The nanobody covers a mostly helical surface of large ribosomal subunit protein uL29 from the Patescibacteria group, where leucine, alanine and threonine side chains lie among lysines, arginines and a glutamate. All structures and effects described here are computed, and none has been checked by experiment.

Target sequence: MAKKINLETHTPEDLQKLVSDKREELRQLRFSVAGSKNRNVKLASTLRKAIARALTELNTRKNPSKAQDK

Starting nanobody: QVQLVESGGGLVQAGGSLRLSCAASGRTSSIDAMAWFRRAPGKEREFVAAIIWLVGVTYYTDSVKGRFTISRDHAKNTVSLQMNSLRPEDTAVYYCAATSSYSRAVHNPDSWGQGTRVTVSA

Co-folded model of the target and the binder:
């Protein structure tokens, strides 16, 4: 049985925590003066991408006719 | 409690290739990123490459760009490092690492393997 990498295996609580945690990482990165400018820009973009994927999955689950998260 | 086991190290001539693998076990659901670091004799451990598990974005230190490729295998909870065009200065113990932080993947990850030795002869 292969474990999927996508977000379908995450509970809504897992997805909310991922969003919260990665938003905090992004906030801390935005205020950081340390590290490579190019690397920090790429990290910020990567964090936003992960947040967006998690939020999209949560929004998909809010559709009652298709969501099975209860 | 993530356990990481590296394999694939060895002796290779300059210009040659080698593929490292790292298998993760234990609480692997907490892994958000995996990375390779290396420690050359007499030097501090340095970042080599990282991959963000969810989105597949990769990071490399400048000296290995274009020669090394990090990849993931979702089905096996493994990460690999393909090392091409190897140079004597790539000689080091290579460590697999894992973390729940994207930014820590490139400088201070949380979990480490025991390391696998790579020797590149001139």
């Amino acid at each position: 049985m292969a474990k999927k990498i996508n977000l379908e295996t995450h509970t809504p609580e897992d997805l909310q925590k991922l969003v919260s945690d990665k938003r905090e990482e992004l906030r801390q990165l935005r205020f950081s003066v340390a590290g490579s400018k190019n690397r920090n820009v790429k990290l910020a973009s990567t964090l936003r991408k992960a947040i967006a994927r998690a939020l999209t999955e949560l929004n998909t689950r809010k559709n009652p006719s298709k969501a099975q998260d209860k | 409690q993530v356990q990481l086991v590296e394999s694939g190290g060895g002796l290779v001539q300059a210009g040659g290739s080698l593929r490292l693998s790292c298998a993760a076990s234990g609480r692997t659901s907490s892994i958000d990123a995996m990375a390779w670091f290396r420690r050359a004799p007499g030097k501090e451990r340095e970042f080599v490459a990282a991959i963000i598990w969810l989105v597949g974005v990769t990071y490399y230190t400048d000296s290995v760009k274009g020669r090394f490729t990090i990849s993931r295998d979702h089905a096996k909870n493994t990460v690999s490092l393909q090392m091409n065009s190897l140079r004597p200065e790539d000689t080091a113990v290579y460590y697999c690492a894992a973390t729940s932080s994207y930014s820590r993947a490139v400088h201070n990850p949380d979990s480490w393997g025991q390391g696998t030795r790579v020797t590149v002869s001139a």

Numbering is sequential along each chain, not by an antibody scheme. In the starting design, the first baseline, CDR2 residue Y59 lies against target K42 and L43, while Y102 in CDR3 meets target K22, T46, L47 and A50. From CDR1, D32 forms a salt bridge with target K22.

H107→L in CDR3 gives a large predicted loss. The histidine has no consistent contact with the target, yet with leucine the nanobody can no longer be placed reliably. The contacts do not explain this, though an effect on the loop's shape is possible.

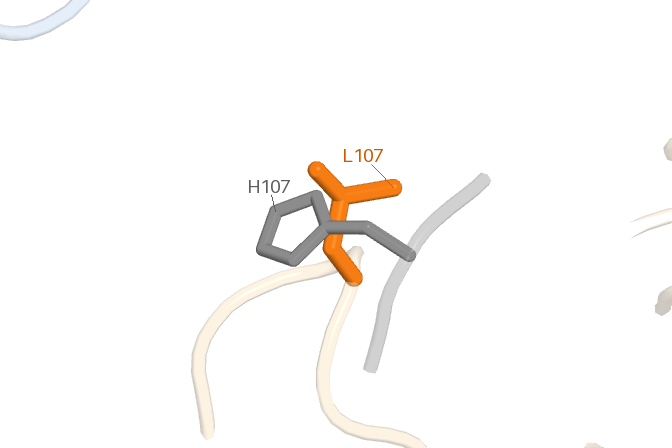
H107→L is overlaid on the baseline pose, with the old side chain gray and the new one orange; target residues, blue in close-ups, are too distant to appear. These views use one predicted model apiece and draw its polar contacts as dashes; some don't hold up in repeat predictions, and the text doesn't count them.

S100→K, also in CDR3, leaves predicted affinity essentially unchanged. Both residues hydrogen-bond to target K22 through the binder's backbone, an interaction that needs no particular side chain. Serine stays.

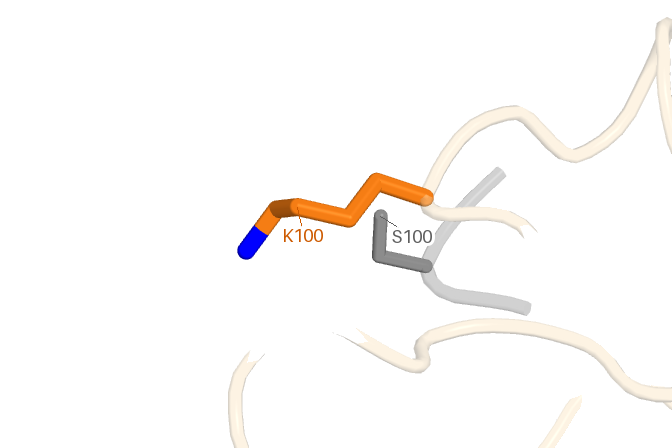
S100→K is shown with no target residue in range.

With Y59→K in CDR2, predicted affinity decreases sharply. Besides resting on target K42 and L43, the tyrosine hydrogen-bonds to the K42 backbone and to T46. The lysine variant has no dependable pose, plausibly because it removes the ring and brings positive charge to an already basic patch.

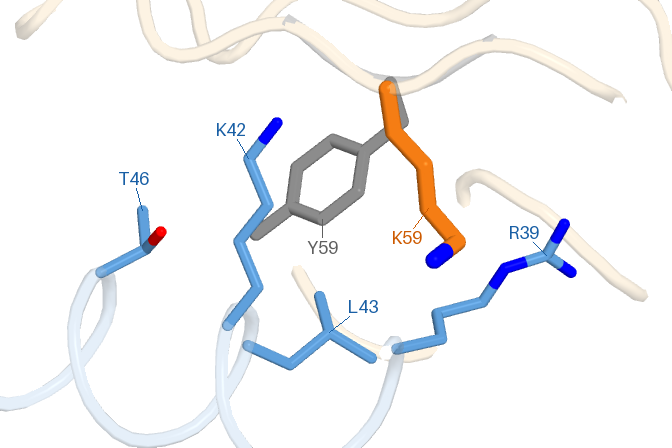
Y59→K is overlaid on the baseline pose beside target R39, K42, L43 and T46.

Y59→W produces a predicted loss. Tryptophan is aromatic, but no trustworthy arrangement replaces the tyrosine's contacts with target K42, L43 and T46. Aromatic character alone seems insufficient, and ring size or the hydroxyl may matter too.

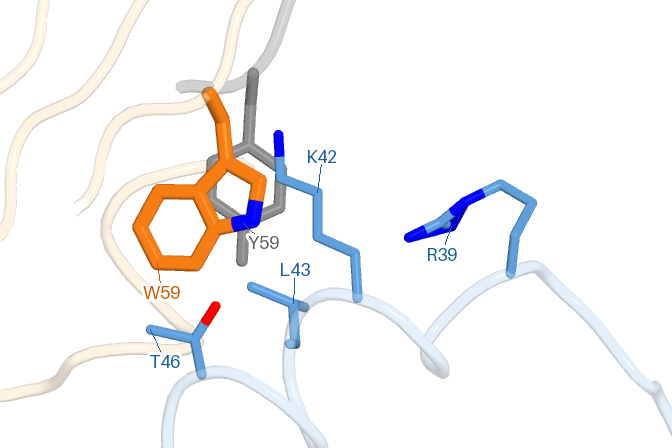
Y59→W appears with target R39, K42, L43 and T46.

For V57→W in CDR2, the result is a large predicted loss. Valine sits against target T46, whereas the tryptophan variant's position on the target is uncertain. A bulky double ring probably does not fit where this loop approaches the helix.

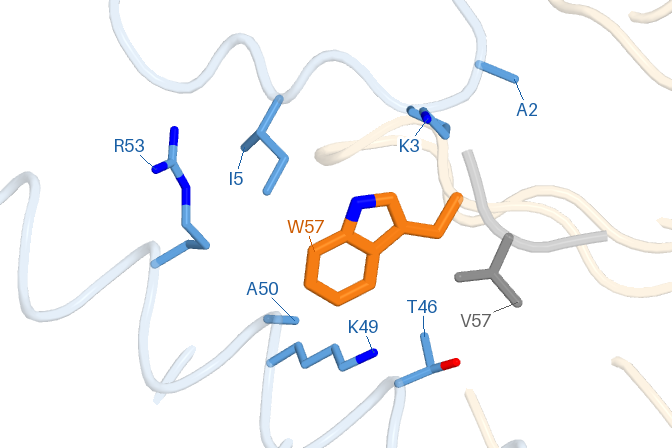
V57→W is shown among target residues including I5, T46, K49, A50 and R53.

S103→L in CDR3 brings a predicted gain. Serine only grazes target E25 and L43; leucine packs against both, reaches target L29 and hydrogen-bonds to E25 through its backbone. The longer nonpolar side chain appears to cover a hydrophobic patch that serine leaves open. CDR2 also adds contacts: binder V57 meets target K42, and binder Y59 touches target R39 and hydrogen-bonds to the L43 backbone. This variant becomes the baseline.

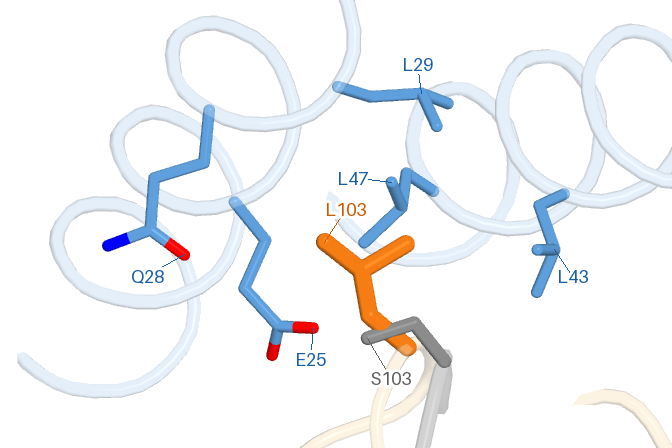
S103→L appears with target E25, Q28, L29, L43 and L47.

Predicted affinity decreases with Y59→L. The tyrosine's packing and hydrogen bonds give way to glancing contact with target K42, L43 and T46. The nanobody shifts, and its L103 loses target L43. Leucine seems unable to reproduce the ring's reach and flat face, so tyrosine is retained.

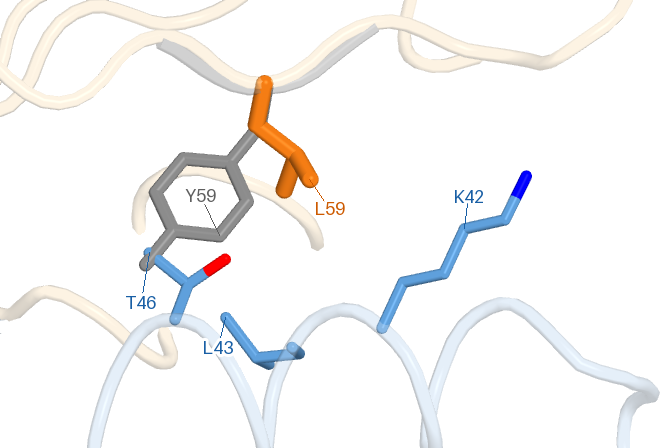
Y59→L is shown near target K42, L43 and T46, with the baseline binder overlaid on the new pose.

T99→A in CDR3 yields a predicted gain. Neither residue contacts the target consistently, but the pose changes. Binder I52 moves from target T46 to K22, and binder L54 leaves target L7 and A50 while gaining a backbone hydrogen bond to H10. Binder D32 also approaches the like-charged target E25. The benefit is presumably indirect, perhaps from a smaller residue letting the loop settle differently. A99 joins L103 in the baseline.

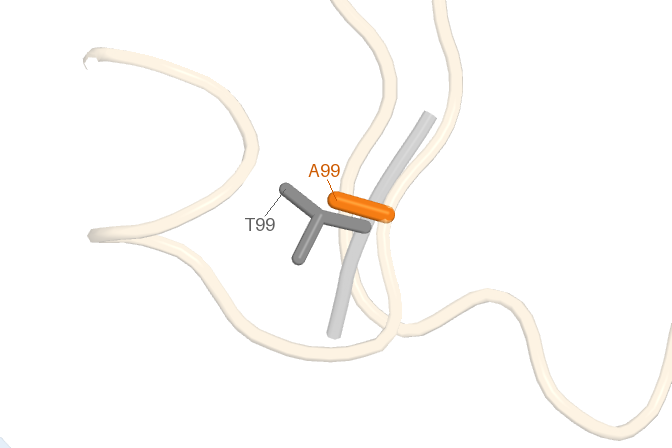
T99→A is shown with no target residue near enough to draw.

With Y102→F in CDR3, predicted affinity increases. In the current pose the tyrosine lies against target L43, T46 and L47 and hydrogen-bonds to T46. Phenylalanine gives up that bond but keeps the packing and a backbone hydrogen bond to target E25, which binder S101 now also touches. The hydroxyl may cost more to bury in this largely nonpolar site than its bond returns. F102 is carried forward.

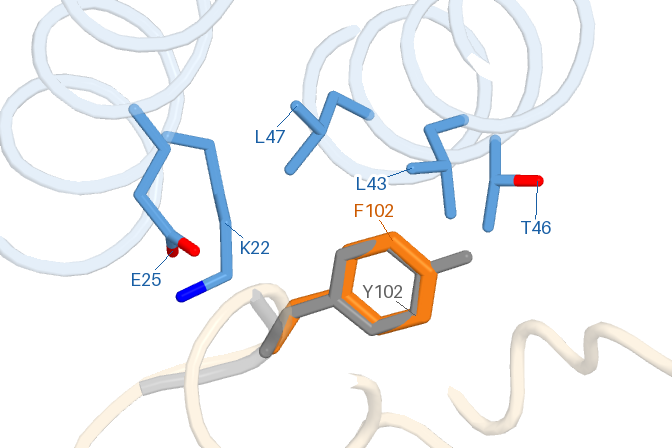
Y102→F appears with target K22, E25, L43, T46 and L47.

H107→E makes no appreciable difference to predicted affinity. Histidine now brushes target R39 and L43, and glutamate forms a salt bridge with R39. The attraction may be offset by the cost of drawing both charges out of water. The mutation is not kept.

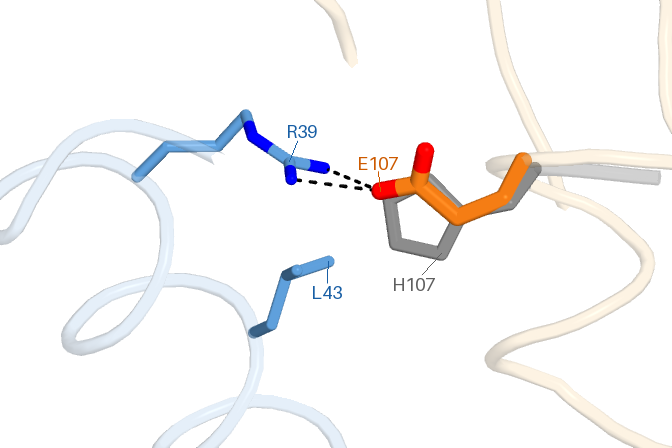
H107→E is shown beside target R39 and L43.

A33→S in CDR1 is neutral in the prediction. Neither side chain engages the target steadily, so the added hydroxyl has no evident partner across the interface. Alanine remains.

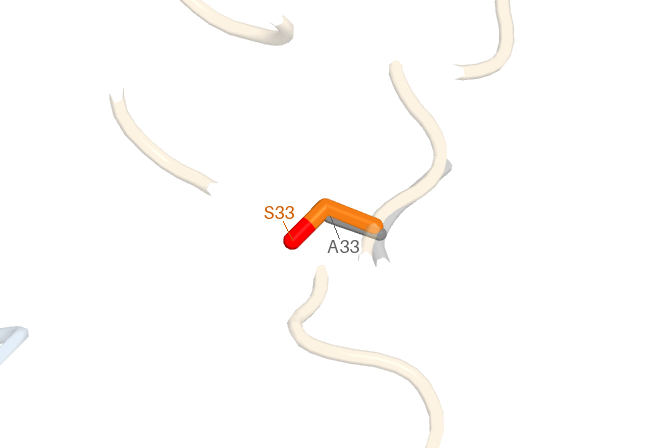
A33→S is shown without any nearby target residue.

Predicted affinity holds level with W53→F in CDR2. Tryptophan rests on target L7, in a loop, and the smaller phenylalanine loses that contact. This peripheral packing apparently contributes little, and the baseline is unchanged.

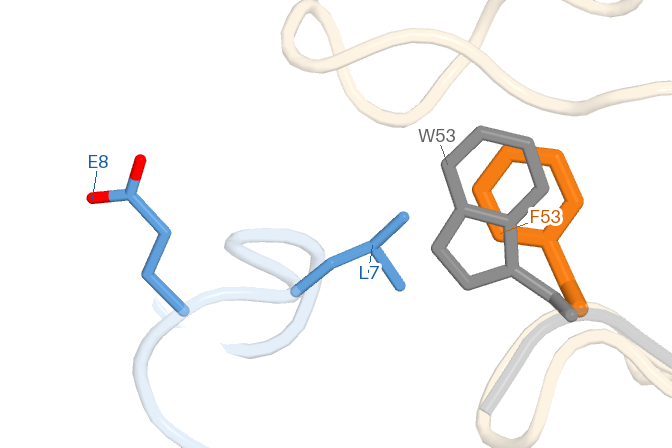
W53→F appears with target L7 and E8.

Y59→R causes a large predicted loss. Tyrosine packs along target K42, L43 and T46 in this baseline, while the arginine variant cannot be positioned with confidence. As with lysine, a flexible cation seems poorly suited to a site near target R39 and K42.

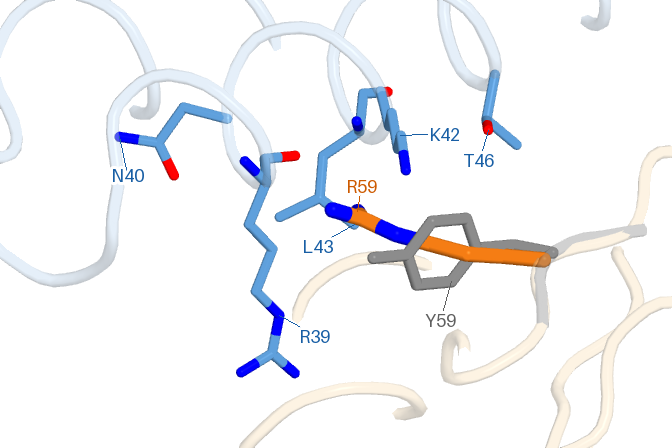
Y59→R is overlaid on the baseline pose beside target R39, N40, K42, L43 and T46.

H107→W leaves predicted affinity about where it was. Tryptophan replaces the histidine's faint contacts with packing against target L29 and L43, but the extra contact brings no net benefit and histidine stays. Tolerance of both glutamate and tryptophan suggests that the leucine result, obtained on the starting design, reflects no simple rule of size or charge.

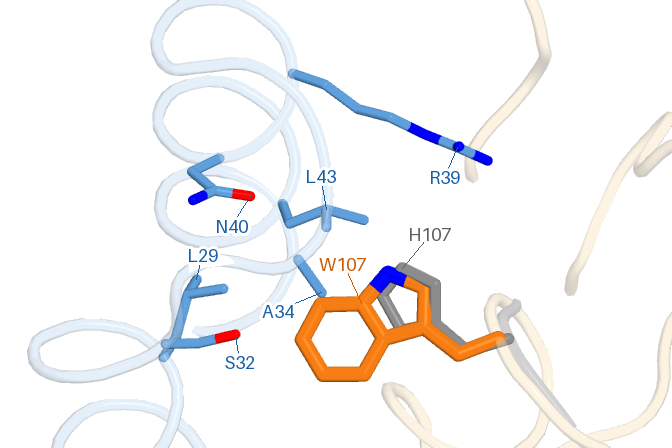
H107→W is shown with target L29, S32, A34, R39, N40 and L43.

V57→I gives neither a clear predicted gain nor a loss. Valine now lies against target K49, A50 and R53; isoleucine keeps these and adds T46. The site seems to accept one more carbon, although the much larger tryptophan fared badly in the starting design. Valine is retained.

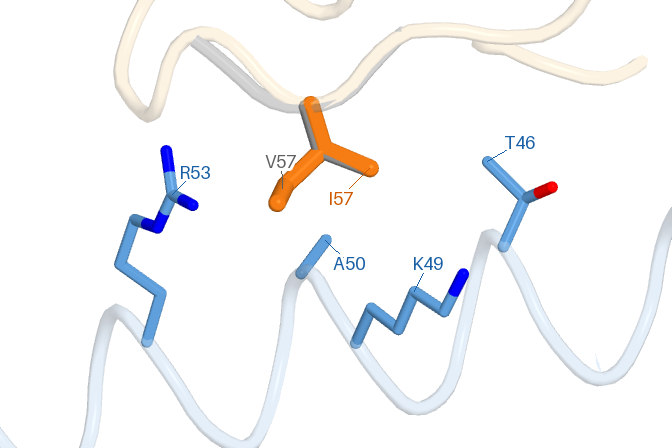
V57→I appears with target T46, K49, A50 and R53.

L103→R registers a predicted loss. Arginine preserves the backbone hydrogen bond to target E25 and the packing on E25 and L29, and adds a hydrogen bond to Q28, but it loses L43. Binder H107 picks up target L43, while binder S101 loses target E25. Together with the serine comparison, this suggests that nonpolar contact from this position to L43 is worth more than an added polar bond.

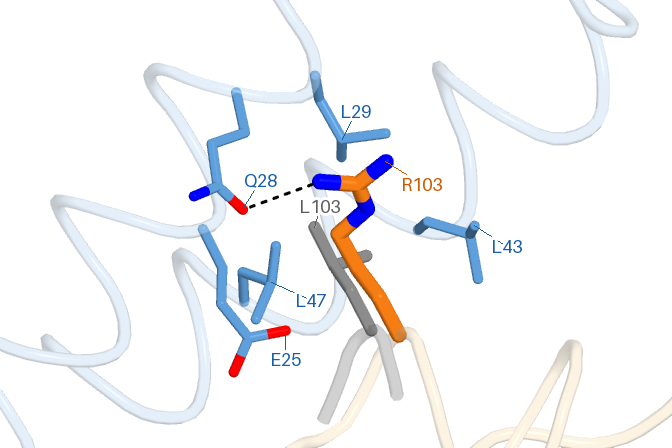
L103→R is shown with target E25, Q28, L29, L43 and L47.

T58→V in CDR2 has little effect on predicted affinity. Both residues only skim target T46, so exchanging a hydroxyl for a methyl group hardly alters the interface. Threonine stays.

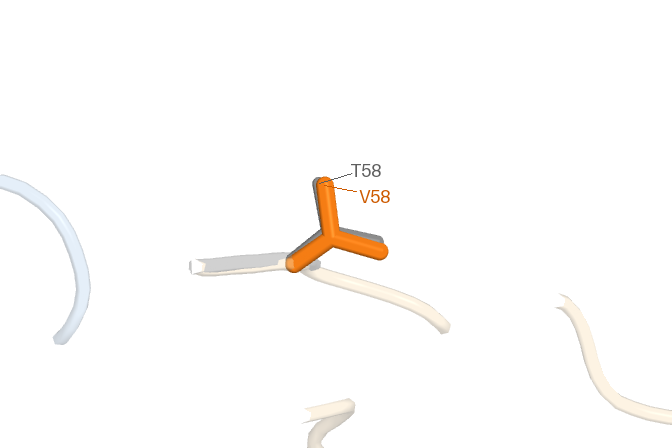
T58→V is shown with no target residue close enough to include.

Predicted affinity decreases steeply with F102→R. Phenylalanine lies on target L43, T46 and L47, with its backbone bonded to E25, and arginine leaves no reliable pose. A likely cause is the placement of a charge in a hydrophobic site that accommodates either aromatic residue tried.

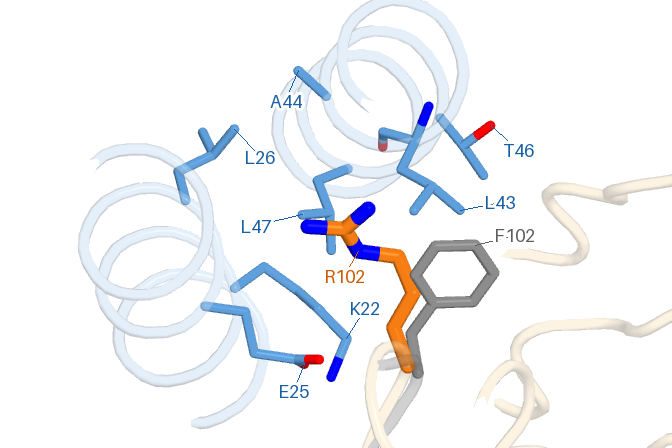
F102→R is overlaid on the baseline pose among target residues including K22, E25, L43, T46 and L47.

Y59→I results in a large predicted loss. Isoleucine keeps target T46 and reaches L47, but gives up the tyrosine's contacts with K42 and L43. As with leucine, hydrophobicity without the ring's shape appears inadequate.

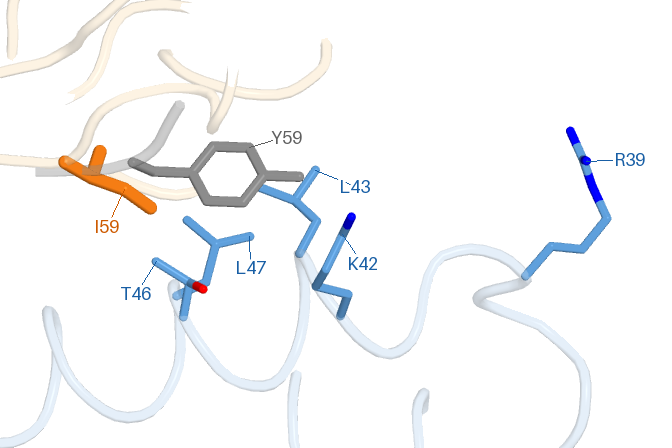
Y59→I appears with target R39, K42, L43, T46 and L47.

The best design overall is T99→A/Y102→F/S103→L, which shows a large predicted gain over the start and a confidently modelled interface.

Final nanobody: QVQLVESGGGLVQAGGSLRLSCAASGRTSSIDAMAWFRRAPGKEREFVAAIIWLVGVTYYTDSVKGRFTISRDHAKNTVSLQMNSLRPEDTAVYYCAAASSFLRAVHNPDSWGQGTRVTVSA

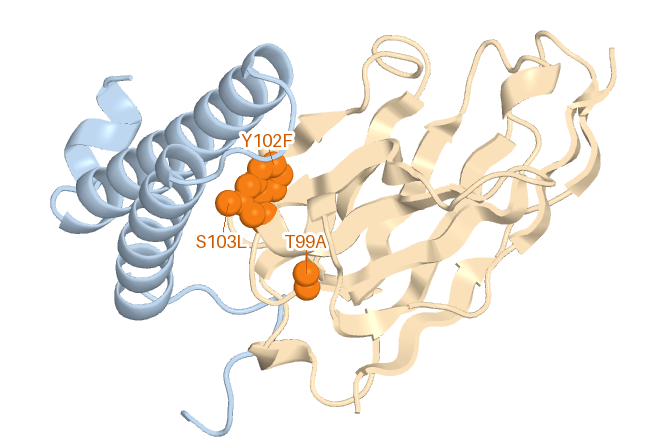
The final complex shows the target in pale blue and the binder in pale orange, with side chains that differ from the start as orange spheres.

The predictions favor a binder that covers the target's patch of L29, L43, T46 and L47 with uncharged side chains of the proper shape. In CDR3, that means phenylalanine at 102 and leucine at 103, both with backbone hydrogen bonds to target E25, and alanine at 99, which seems to act indirectly. In CDR2, tyrosine at 59 outperforms every replacement tried, and valine or isoleucine suits 57. Around this core, binder L54 and V55 pack near target L18, while binder D32 and framework D62 form salt bridges with target K22 and K42, respectively, although no variant isolates their contributions.

The predictions disfavor positive charge at binder positions 59, 102 and 103, aliphatic residues or tryptophan at 59 and, at least in the starting design, tryptophan at 57 and leucine at 107. An extra salt bridge or more packing at the rim brings no predicted gain, so the fit of the central side chains deserves attention first.